Target: ArsR/SmtB family transcription factor from *Rhizobium*, possibly one domain of it: MNEETAERAAGALSAMANPTRLSILMFLASQESPVSAIASHVGMSCSSTSQHLAKLRAQGLVTTRKAHQRVYYSCQSASVRALLEVLEEVLHMQ
Binder, starting design: SEEEEEEAKKKFVKLMKKLIKKLYKSKKSKYVNAVKAFFSVVLLNNKQFQKMDEKHQEEAIKKLADFIEKLIEKEEKKQ

This is the structural model for those sequences.
């Protein structure tokens, strides 16, 4: 097993341990978006949102695609999407 | 209220103890701080979770803990 990969998994979990970053991931799990749309969704400035996106991108939790002179963010990780689904499930158990 | 928050925190820590102990026993202690932070954000400080009765809170913690444990195990084996 690769120690570097194991350290990355712990870092990814730590990056998700923030309410804003979690909200960003939930938004991006269903769609790709430029920073302006993400910022609107989470109610923050584009600058603050970009800082959160940088932390997520550093851990491989979001990726970027360039199109039409814009940068689009997405969350393509199957593990992250599965985790978000479980989280949503447990928060709506009744 | 401040008393309700403190009581909920105590119960949360108690239920998390089982997962934390498993992480130490399986030599996954490097995840402990990340897991504690994650569960605090997604459950302890979550309004939907705070509204659950004790039984449902316990089930939510157990279900998420079981999933996180499996996810960590899967990531460890992938390498």
């Amino acid at each position: 097993m690769n120690e570097e990969t194991a350290e990355r998994a712990a870092g990814a979990l730590s990056a998700m341990a923030n309410p804003t970053r979690l909200s960003i991931l939930m938004f991006l799990a269903s769609q790709e978006s430029p920073v302006s749309a993400i910022a609107s969704h989470v109610g923050m400035s584009c600058s603050s949102t970009s800082q959160h996106l940088a932390k997520l991108r550093a851990q491989g939790l979001v990726t970027t695609r360039k199109a039409h002179q814009r940068v689009y963010y997405s969350c393509q990780s199957a593990s992250v999407r599965a985790l978000l689904e479980v989280l949503e499930e447990v928060l709506h158990m009744q | 209220s401040e008393e309700e928050e403190e009581e909920a925190k105590k119960k949360f820590v108690k239920l998390m103890k089982k997962l934390i102990k498993k992480l130490y026993k399986s030599k996954k202690s490097k995840y402990v701080n990340a897991v504690k932070a994650f569960f605090s954000v997604v459950l302890l400080n979550n309004k939907q979770f705070q509204k659950m009765d004790e039984k449902h809170q316990e089930e939510a913690i157990k279900k998420l803990a079981d999933f996180i444990e499996k996810l960590i195990e899967k990531e460890e084996k992938k390498q």

Every structure and every verdict on binding below is computed from a modelled interface; none has been measured.

**Design 1: L43N**

The swap is L to N at position 43, in the binder's helix 2. Its predicted effect on target engagement is a large reduction relative to the current lead, which here is the starting design and stays in place. L43 only grazes the target's L87, V90 and L91. With N43 the model settles on no reliable placement, so its new contacts can't be read. A likely reason is that a polar amide suits this greasy patch poorly.

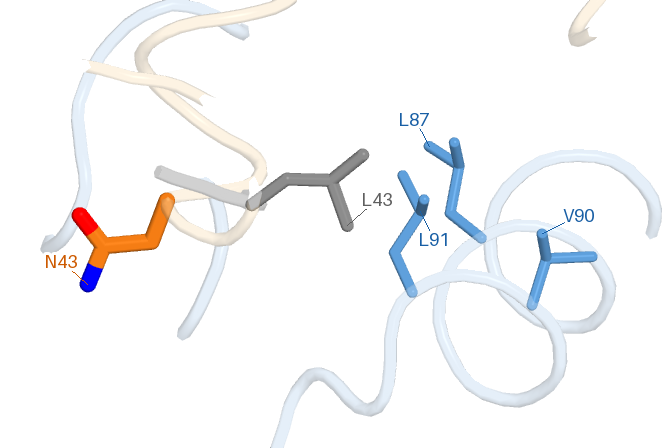
L to N at position 43, with the target's L87, V90 and L91; the old side chain is gray, the new one orange and the target blue. Only one of the repeated predictions is pictured each time, with dashes for its possible hydrogen bonds; some don't hold up in repeat predictions, and the text doesn't count them.

**Design 2: F38V and Q48R**

The swaps are F to V at position 38, in helix 2, and Q to R at position 48, in helix 3. Their joint effect on binding is predicted to be strongly negative, and the current lead is unchanged. F38 nestles among the target's L13, M16, A17 and L83, while Q48 lightly meets L91. Neither replacement has a dependable modelled position. Valine is much smaller than phenylalanine and probably fills the pocket less well, but the pair doesn't show which swap costs more.

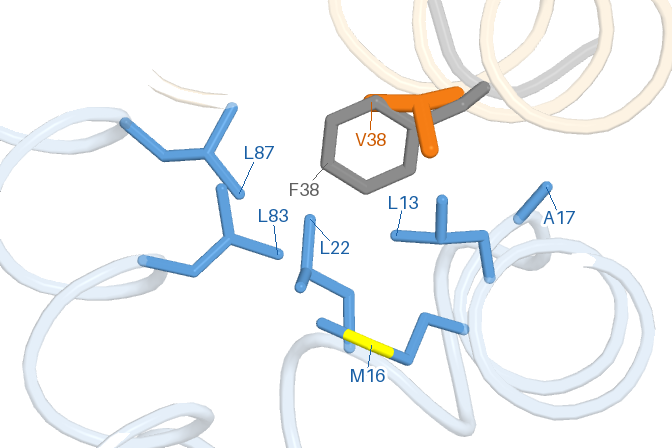
F to V at position 38, with the target's L13, M16, A17, L22, L83 and L87.

**Design 3: K63Q and E76R**

The swaps are K to Q at position 63 and E to R at position 76, both in helix 4. With them, the association of this binder with the target seems to deteriorate badly in the model, so the current lead remains. K63 forms a salt bridge with the target's E89 and lies against V90; E76 touches M1. The new side chains can't be placed with confidence. Glutamine has no charge to offer E89, which may explain part of the loss, though the arginine was tested alongside it.

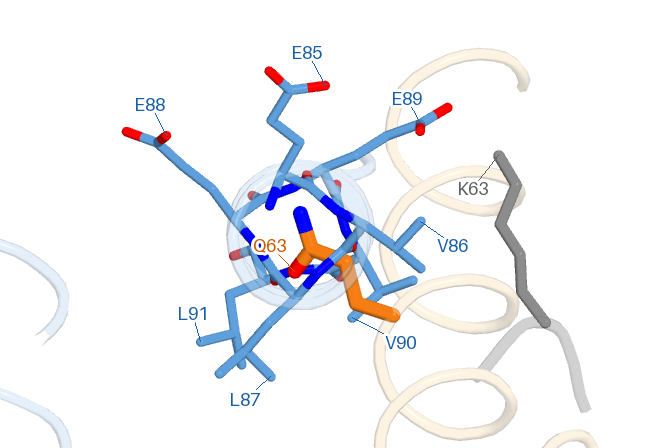
K to Q at position 63, laid onto the earlier design's pose, with the target's E85, V86, L87, E88, E89, V90 and L91.

**Design 4: Q48N and E76M**

The swaps are Q to N at position 48, in helix 3, and E to M at position 76, in helix 4. This binder is predicted to bind more strongly than the current lead and replaces it. N48 keeps a light touch on the target's L91 and adds one on H92. M76 moves from M1 to T5. Elsewhere, K28 gains E3, and Y31 gains M1 and L13 but gives up A10; Q79 loses N2. Trading a charged side chain for a nonpolar one at position 76 may help, but the two swaps aren't separated.

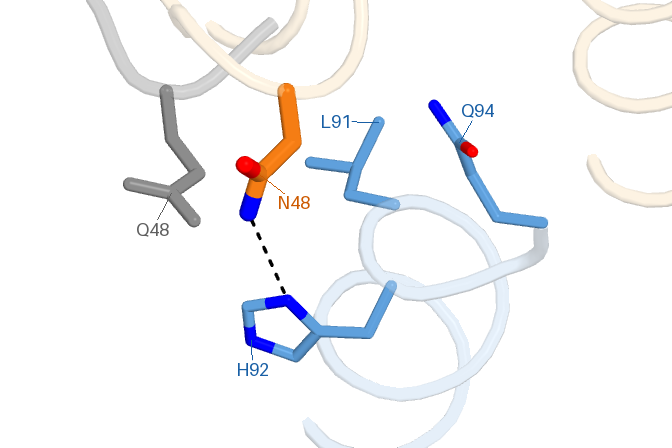
Q to N at position 48, with the target's L91, H92 and Q94.

**Design 5: A34D and I68V**

The swaps are A to D at position 34, in helix 2, and I to V at position 68, in helix 4. Together they are expected to lower affinity for the target by a wide margin, and the current lead stays. A34 sits against the target's A10 and L13, and I68 also meets L13. The model finds no trustworthy position for either new residue. A negative charge beside these nonpolar residues is a plausible cause, although the shorter valine could contribute.

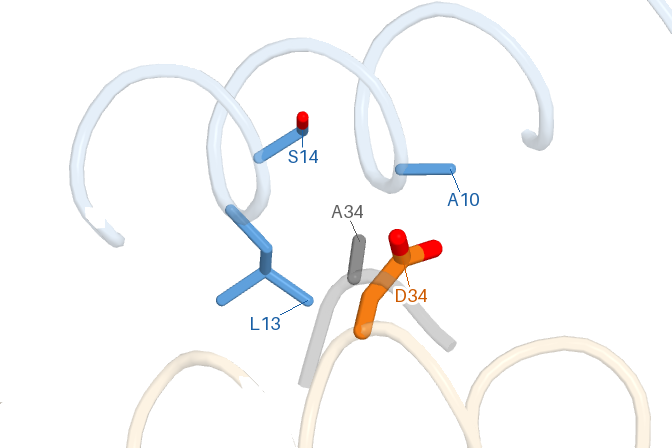
A to D at position 34, with the target's A10, L13 and S14.

**Design 6: N46E and M76P**

The swaps are N to E at position 46, in a loop, and M to P at position 76, in helix 4. In silico, they should lower affinity for the target substantially; the current lead is kept. N46 rests on the target's L91 and M76 on T5, and neither replacement is placed reliably. Proline tends to disrupt helices, so it may disturb this stretch of helix 4, but glutamate's share of the loss is unknown.

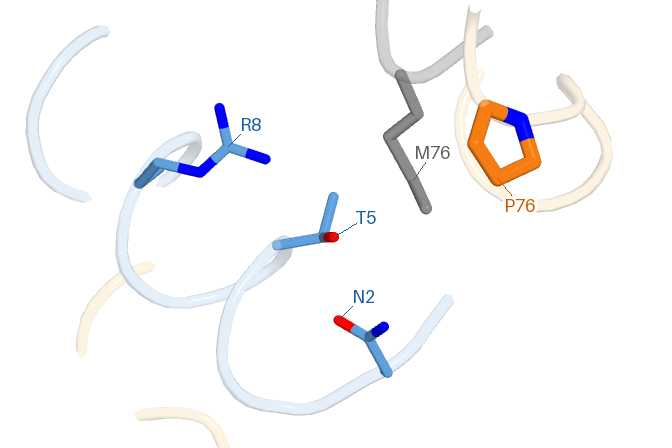
M to P at position 76, laid onto the earlier design's pose, with the target's N2, T5 and R8.

**Design 7: A60L**

The swap is A to L at position 60, in helix 4. Its predicted effect on target engagement is a large reduction relative to the current lead, which carries on unchanged. A60 makes only slight contact with the target's V90, and L60 has no confident modelled placement. Leucine is nonpolar like alanine but considerably larger, so crowding is the likelier explanation.

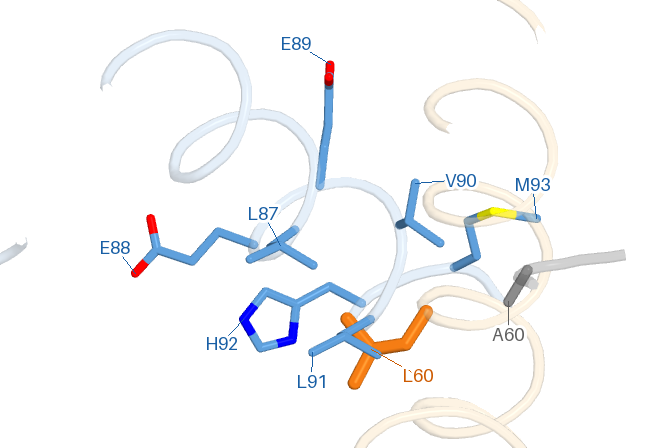
A to L at position 60, laid onto the earlier design's pose, with the target's L87, E88, E89, V90, L91, H92 and M93.

**Design 8: L43W and F49R**

The swaps are L to W at position 43, in helix 2, and F to R at position 49, in helix 3. Their combined effect on binding is predicted to be strongly negative, and the current lead holds its place. L43 and F49 both lean on the target's L91. Neither new side chain can be located with confidence. Arginine puts a positive charge where a nonpolar ring met leucine, a probable mismatch; the bulk of tryptophan may matter too.

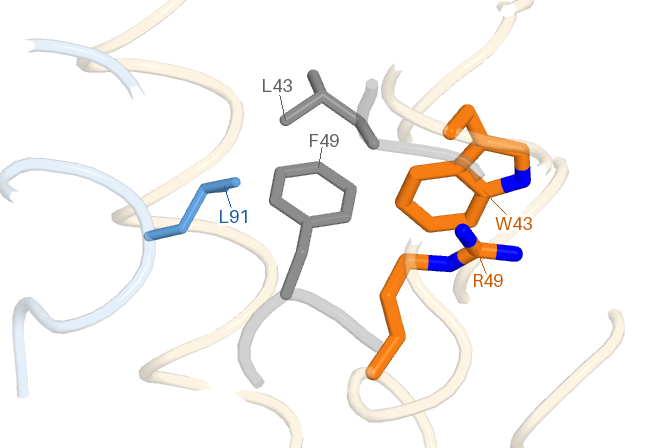
L to W at position 43 and F to R at position 49, laid onto the earlier design's pose, with the target's L91.

**Design 9: K27M and V41A**

The swaps are K to M at position 27, in a loop, and V to A at position 41, in helix 2. With them, the predicted association of this binder with the target seems to deteriorate, plainly but not drastically, so the current lead stays. M27 makes firmer contact with the target's M1 than K27 did, and M76 gains M1 as well. V41 touches A17, N18 and P19, whereas A41 retains only A17. The smaller alanine's lost contacts may outweigh those gains.

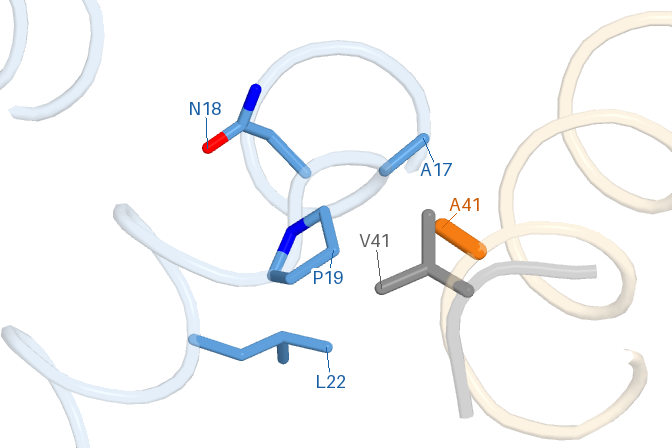
V to A at position 41, with the target's A17, N18, P19 and L22.

**Design 10: Y24L and N33D**

The swaps are Y to L at position 24, in a loop, and N to D at position 33, in helix 2. This binder is predicted to bind more strongly than the current lead and takes over from it. Neither position has a lasting contact with the target, before or after. The one listed gain is elsewhere, where S26 now meets the target's M1. That contact hardly accounts for the improvement, and the cause stays open.

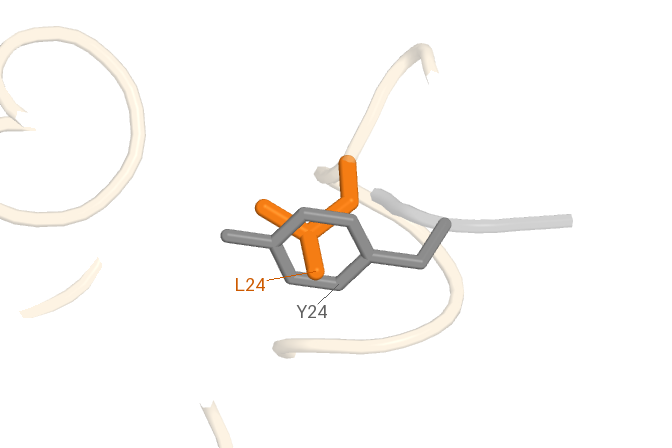
Y to L at position 24, where no target residue is close enough to be drawn.

**Design 11: Y31W and A34P**

The swaps are Y to W at position 31 and A to P at position 34, both in helix 2. Together they are expected to lower affinity for the target sharply, and the current lead remains. W31 keeps the target's A9 and L13 and gains A10, but loses M1. P34 trades A10 for S14 while holding L13. M52 gains L91, yet S26 loses M1 and K28 loses both E3 and A6. Proline in the middle of a helix may shift its neighbours, though tryptophan isn't cleared of blame.

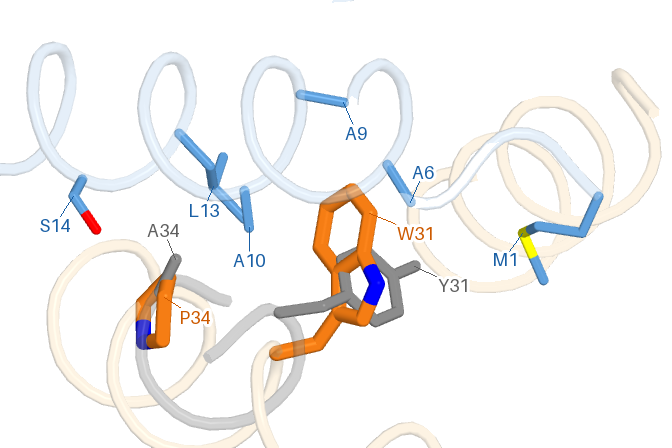
Y to W at position 31 and A to P at position 34, with the target's M1, A6, A9, A10, L13 and S14.

**Design 12: K30I**

The swap is K to I at position 30, in helix 2. In silico, it should lower affinity for the target by a large amount, leaving the current lead as it was. K30 lightly touches the target's E7 and A10, while I30 has no reliable modelled position. Isoleucine gives up the positive charge near acidic E7, which may be part of the cost.

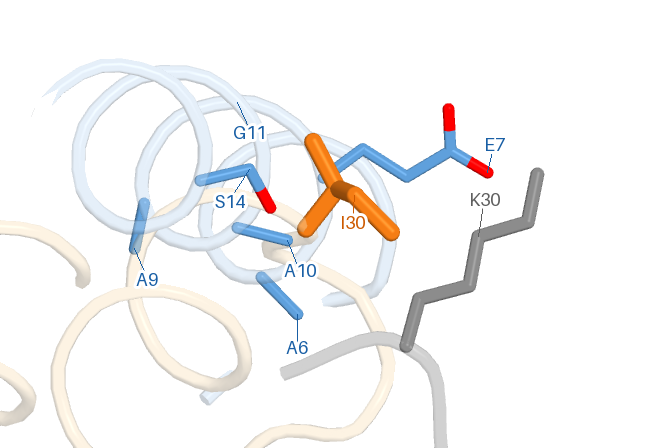
K to I at position 30, laid onto the earlier design's pose, with the target's A6, E7, A9, A10, G11 and S14.

**Design 13: H56I**

The swap is H to I at position 56, in helix 4. Its predicted effect on target engagement is an improvement relative to the current lead, and this design becomes the new one. H56 has no steady contact in that lead; I56 lies against the target's M93 and Q94. N48 also gains an H-bond to H92, and M52 gains L91, while L64 loses V86 and V90. A nonpolar side chain probably suits the surface by M93 better than histidine does.

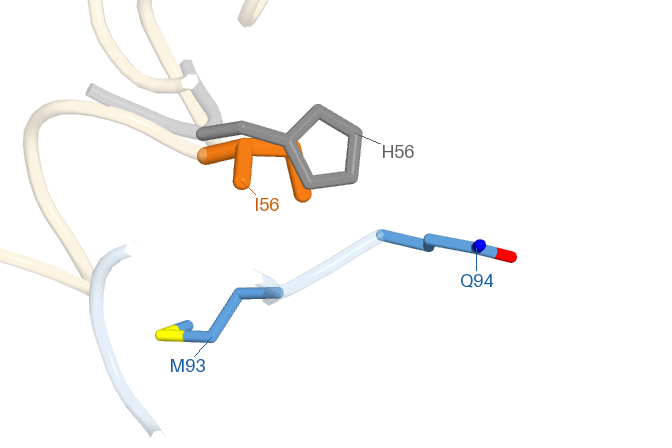
H to I at position 56, with the target's M93 and Q94.

**Design 14: K30I and D66K**

The swaps are K to I at position 30, in helix 2, and D to K at position 66, in helix 4. Their joint effect on binding is predicted to be strongly negative, and the current lead is retained. K30 now only brushes the target's A10, and D66 has no lasting contact. Neither new residue is placed dependably. Such sparse contacts don't explain so large a drop, though it agrees with the earlier result for isoleucine at position 30.

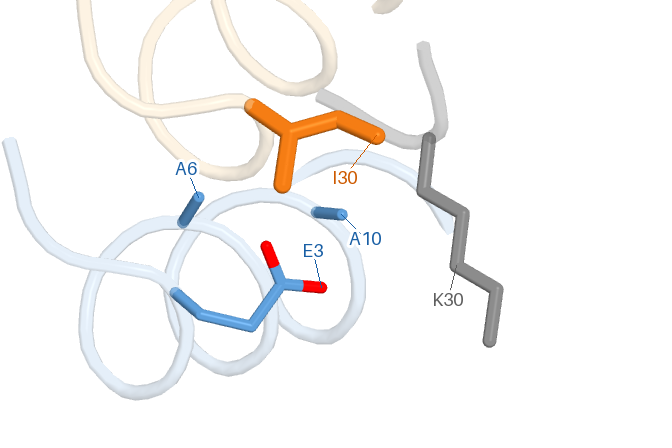
K to I at position 30, laid onto the earlier design's pose, with the target's E3, A6 and A10.

**Design 15: V41A and M76E**

The swaps are V to A at position 41, in helix 2, and M to E at position 76, in helix 4. With them, the association of this binder with the target seems to deteriorate markedly in the model, and the current lead stands. A41 again keeps the target's A17 but loses N18 and P19. E76 gives up T5 for a faint touch on M1. S26 loses M1, and N48 loses its H-bond to H92. Reduced nonpolar contact at both positions is a reasonable explanation, with the shares unresolved.

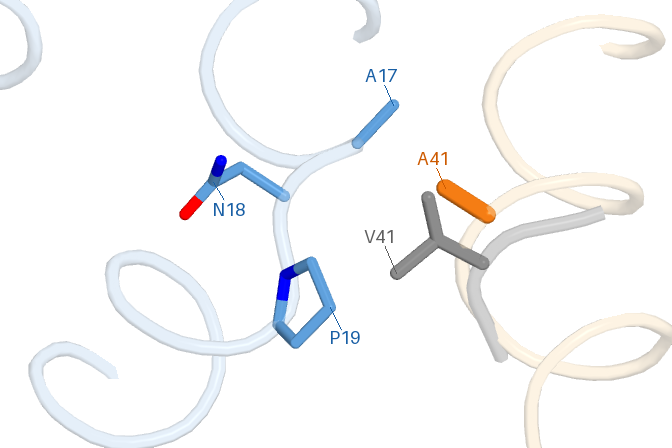
V to A at position 41, with the target's A17, N18 and P19.

**Design 16: N48A**

The swap is N to A at position 48, in helix 3. This binder is predicted to bind far more weakly than the current lead, which therefore stays. The side chain of N48 makes H-bonds to the target's H92 and to the backbone of L91. A48 merely grazes L91, and S26 loses M1. Alanine's side chain can't form H-bonds, which probably accounts for much of the loss.

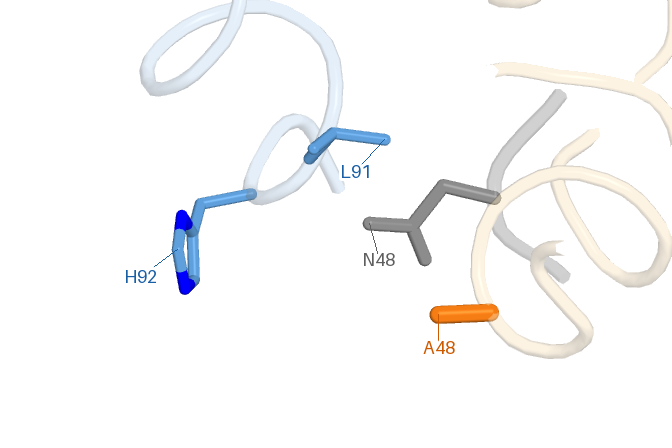
N to A at position 48, with the target's L91 and H92.

**Design 17: L64Y**

The swap is L to Y at position 64, in helix 4. It is expected to lower affinity for the target greatly, and the current lead is unchanged. L64 sits against the target's L87, while Y64 has no trustworthy modelled placement. Tyrosine is larger and carries a polar hydroxyl, so it may fit poorly where leucine meets leucine.

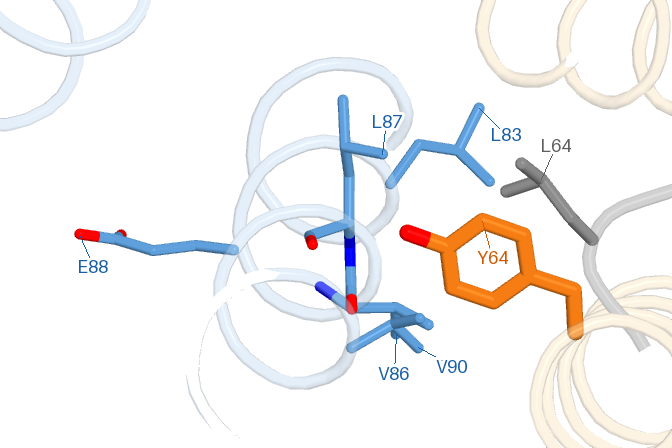
L to Y at position 64, with the target's L83, V86, L87, E88 and V90.

**Design 18: E59Q and E75K**

The swaps are E to Q at position 59 and E to K at position 75, both in helix 4. In silico, they should lower affinity for the target severely, so the current lead is kept. Q59 preserves the faint contact with the target's M93. E75 has an H-bond to S79, but K75 has no lasting contact. S26 also loses M1, K28 loses A6, and N48 loses its H-bond to the backbone of L91. The missing H-bond at position 75 may contribute.

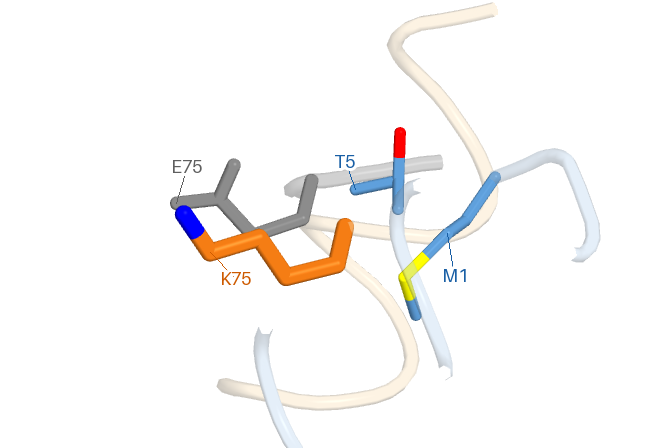
E to K at position 75, with the old binder laid onto the new pose and the target's M1 and T5.

**Design 19: Y31F and E75L**

The swaps are Y to F at position 31, in helix 2, and E to L at position 75, in helix 4. Their predicted effect on target engagement is a large reduction relative to the current lead, which stays in place. F31 keeps all of Y31's contacts, with the target's M1, A9 and L13. L75 only skims S79, where E75 has an H-bond. A34 gains L13, but S26 loses M1, K28 loses E3 and I68 loses L13. Leucine can't replace the H-bond to S79, a likely factor, though the tyrosine's missing hydroxyl could matter too.

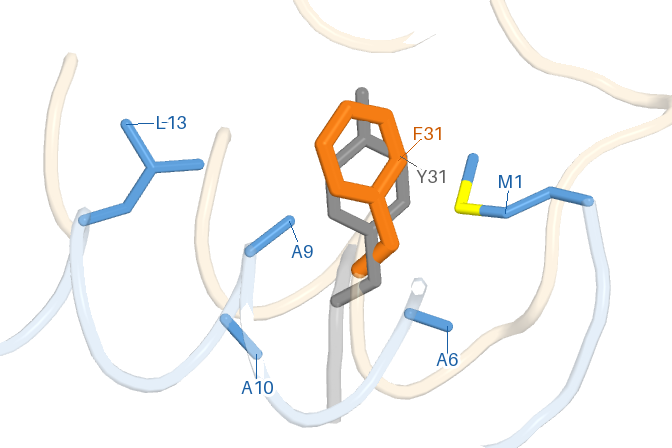
Y to F at position 31, with the target's M1, A6, A9, A10 and L13.

**The overall best**

The best design is the one that adopted H to I at position 56. It also carries Y24L, N33D, Q48N and E76M, and its predicted improvement over the starting design is large.

Binder, best design: SEEEEEEAKKKFVKLMKKLIKKLLKSKKSKYVDAVKAFFSVVLLNNKNFQKMDEKIQEEAIKKLADFIEKLIEKEMKKQ

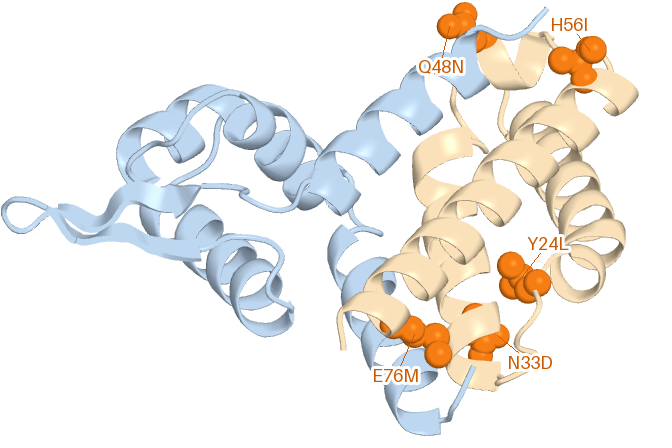
The whole complex, target pale blue and binder pale orange, with the side chains that differ from the start as orange spheres.

**What this target wants from a binder**

The predictions favor a nonpolar core along the binder's helices 2 and 4. F38 fills the space among the target's L13, M16, A17 and L83, V41 covers A17, N18 and P19, and L64 and F67 meet the helix containing L83 and L87. Size matters here: the smaller V38 and A41 appear only in losing pairs, while L60 and Y64, each tested alone, suggest that extra bulk is poorly tolerated at those positions. Position 34 seems to want a small residue; aspartate and proline both fail there, each alongside another swap.

Around this core, the predictions favor a few well-placed polar groups. K63 pairs with E89, and K28 with E3. N48 is the best-supported case, since alanine alone at that position costs a great deal. E75 probably earns its place through S79, as both replacements lose that H-bond, though always with a second swap present. K30 is worth keeping even though its contacts are slight.

At the edges, isoleucine at position 56 is favored beside M93 and Q94, and methionine looks suitable at position 76, where arginine, proline and a return to glutamate all appear in losing pairs. The predictions advise against polar or charged side chains facing L87, V90 and L91, except where an H-bond is available, as at N48, and against proline within the contacting helices. The gain from Y24L and N33D remains unexplained, so it offers no general rule.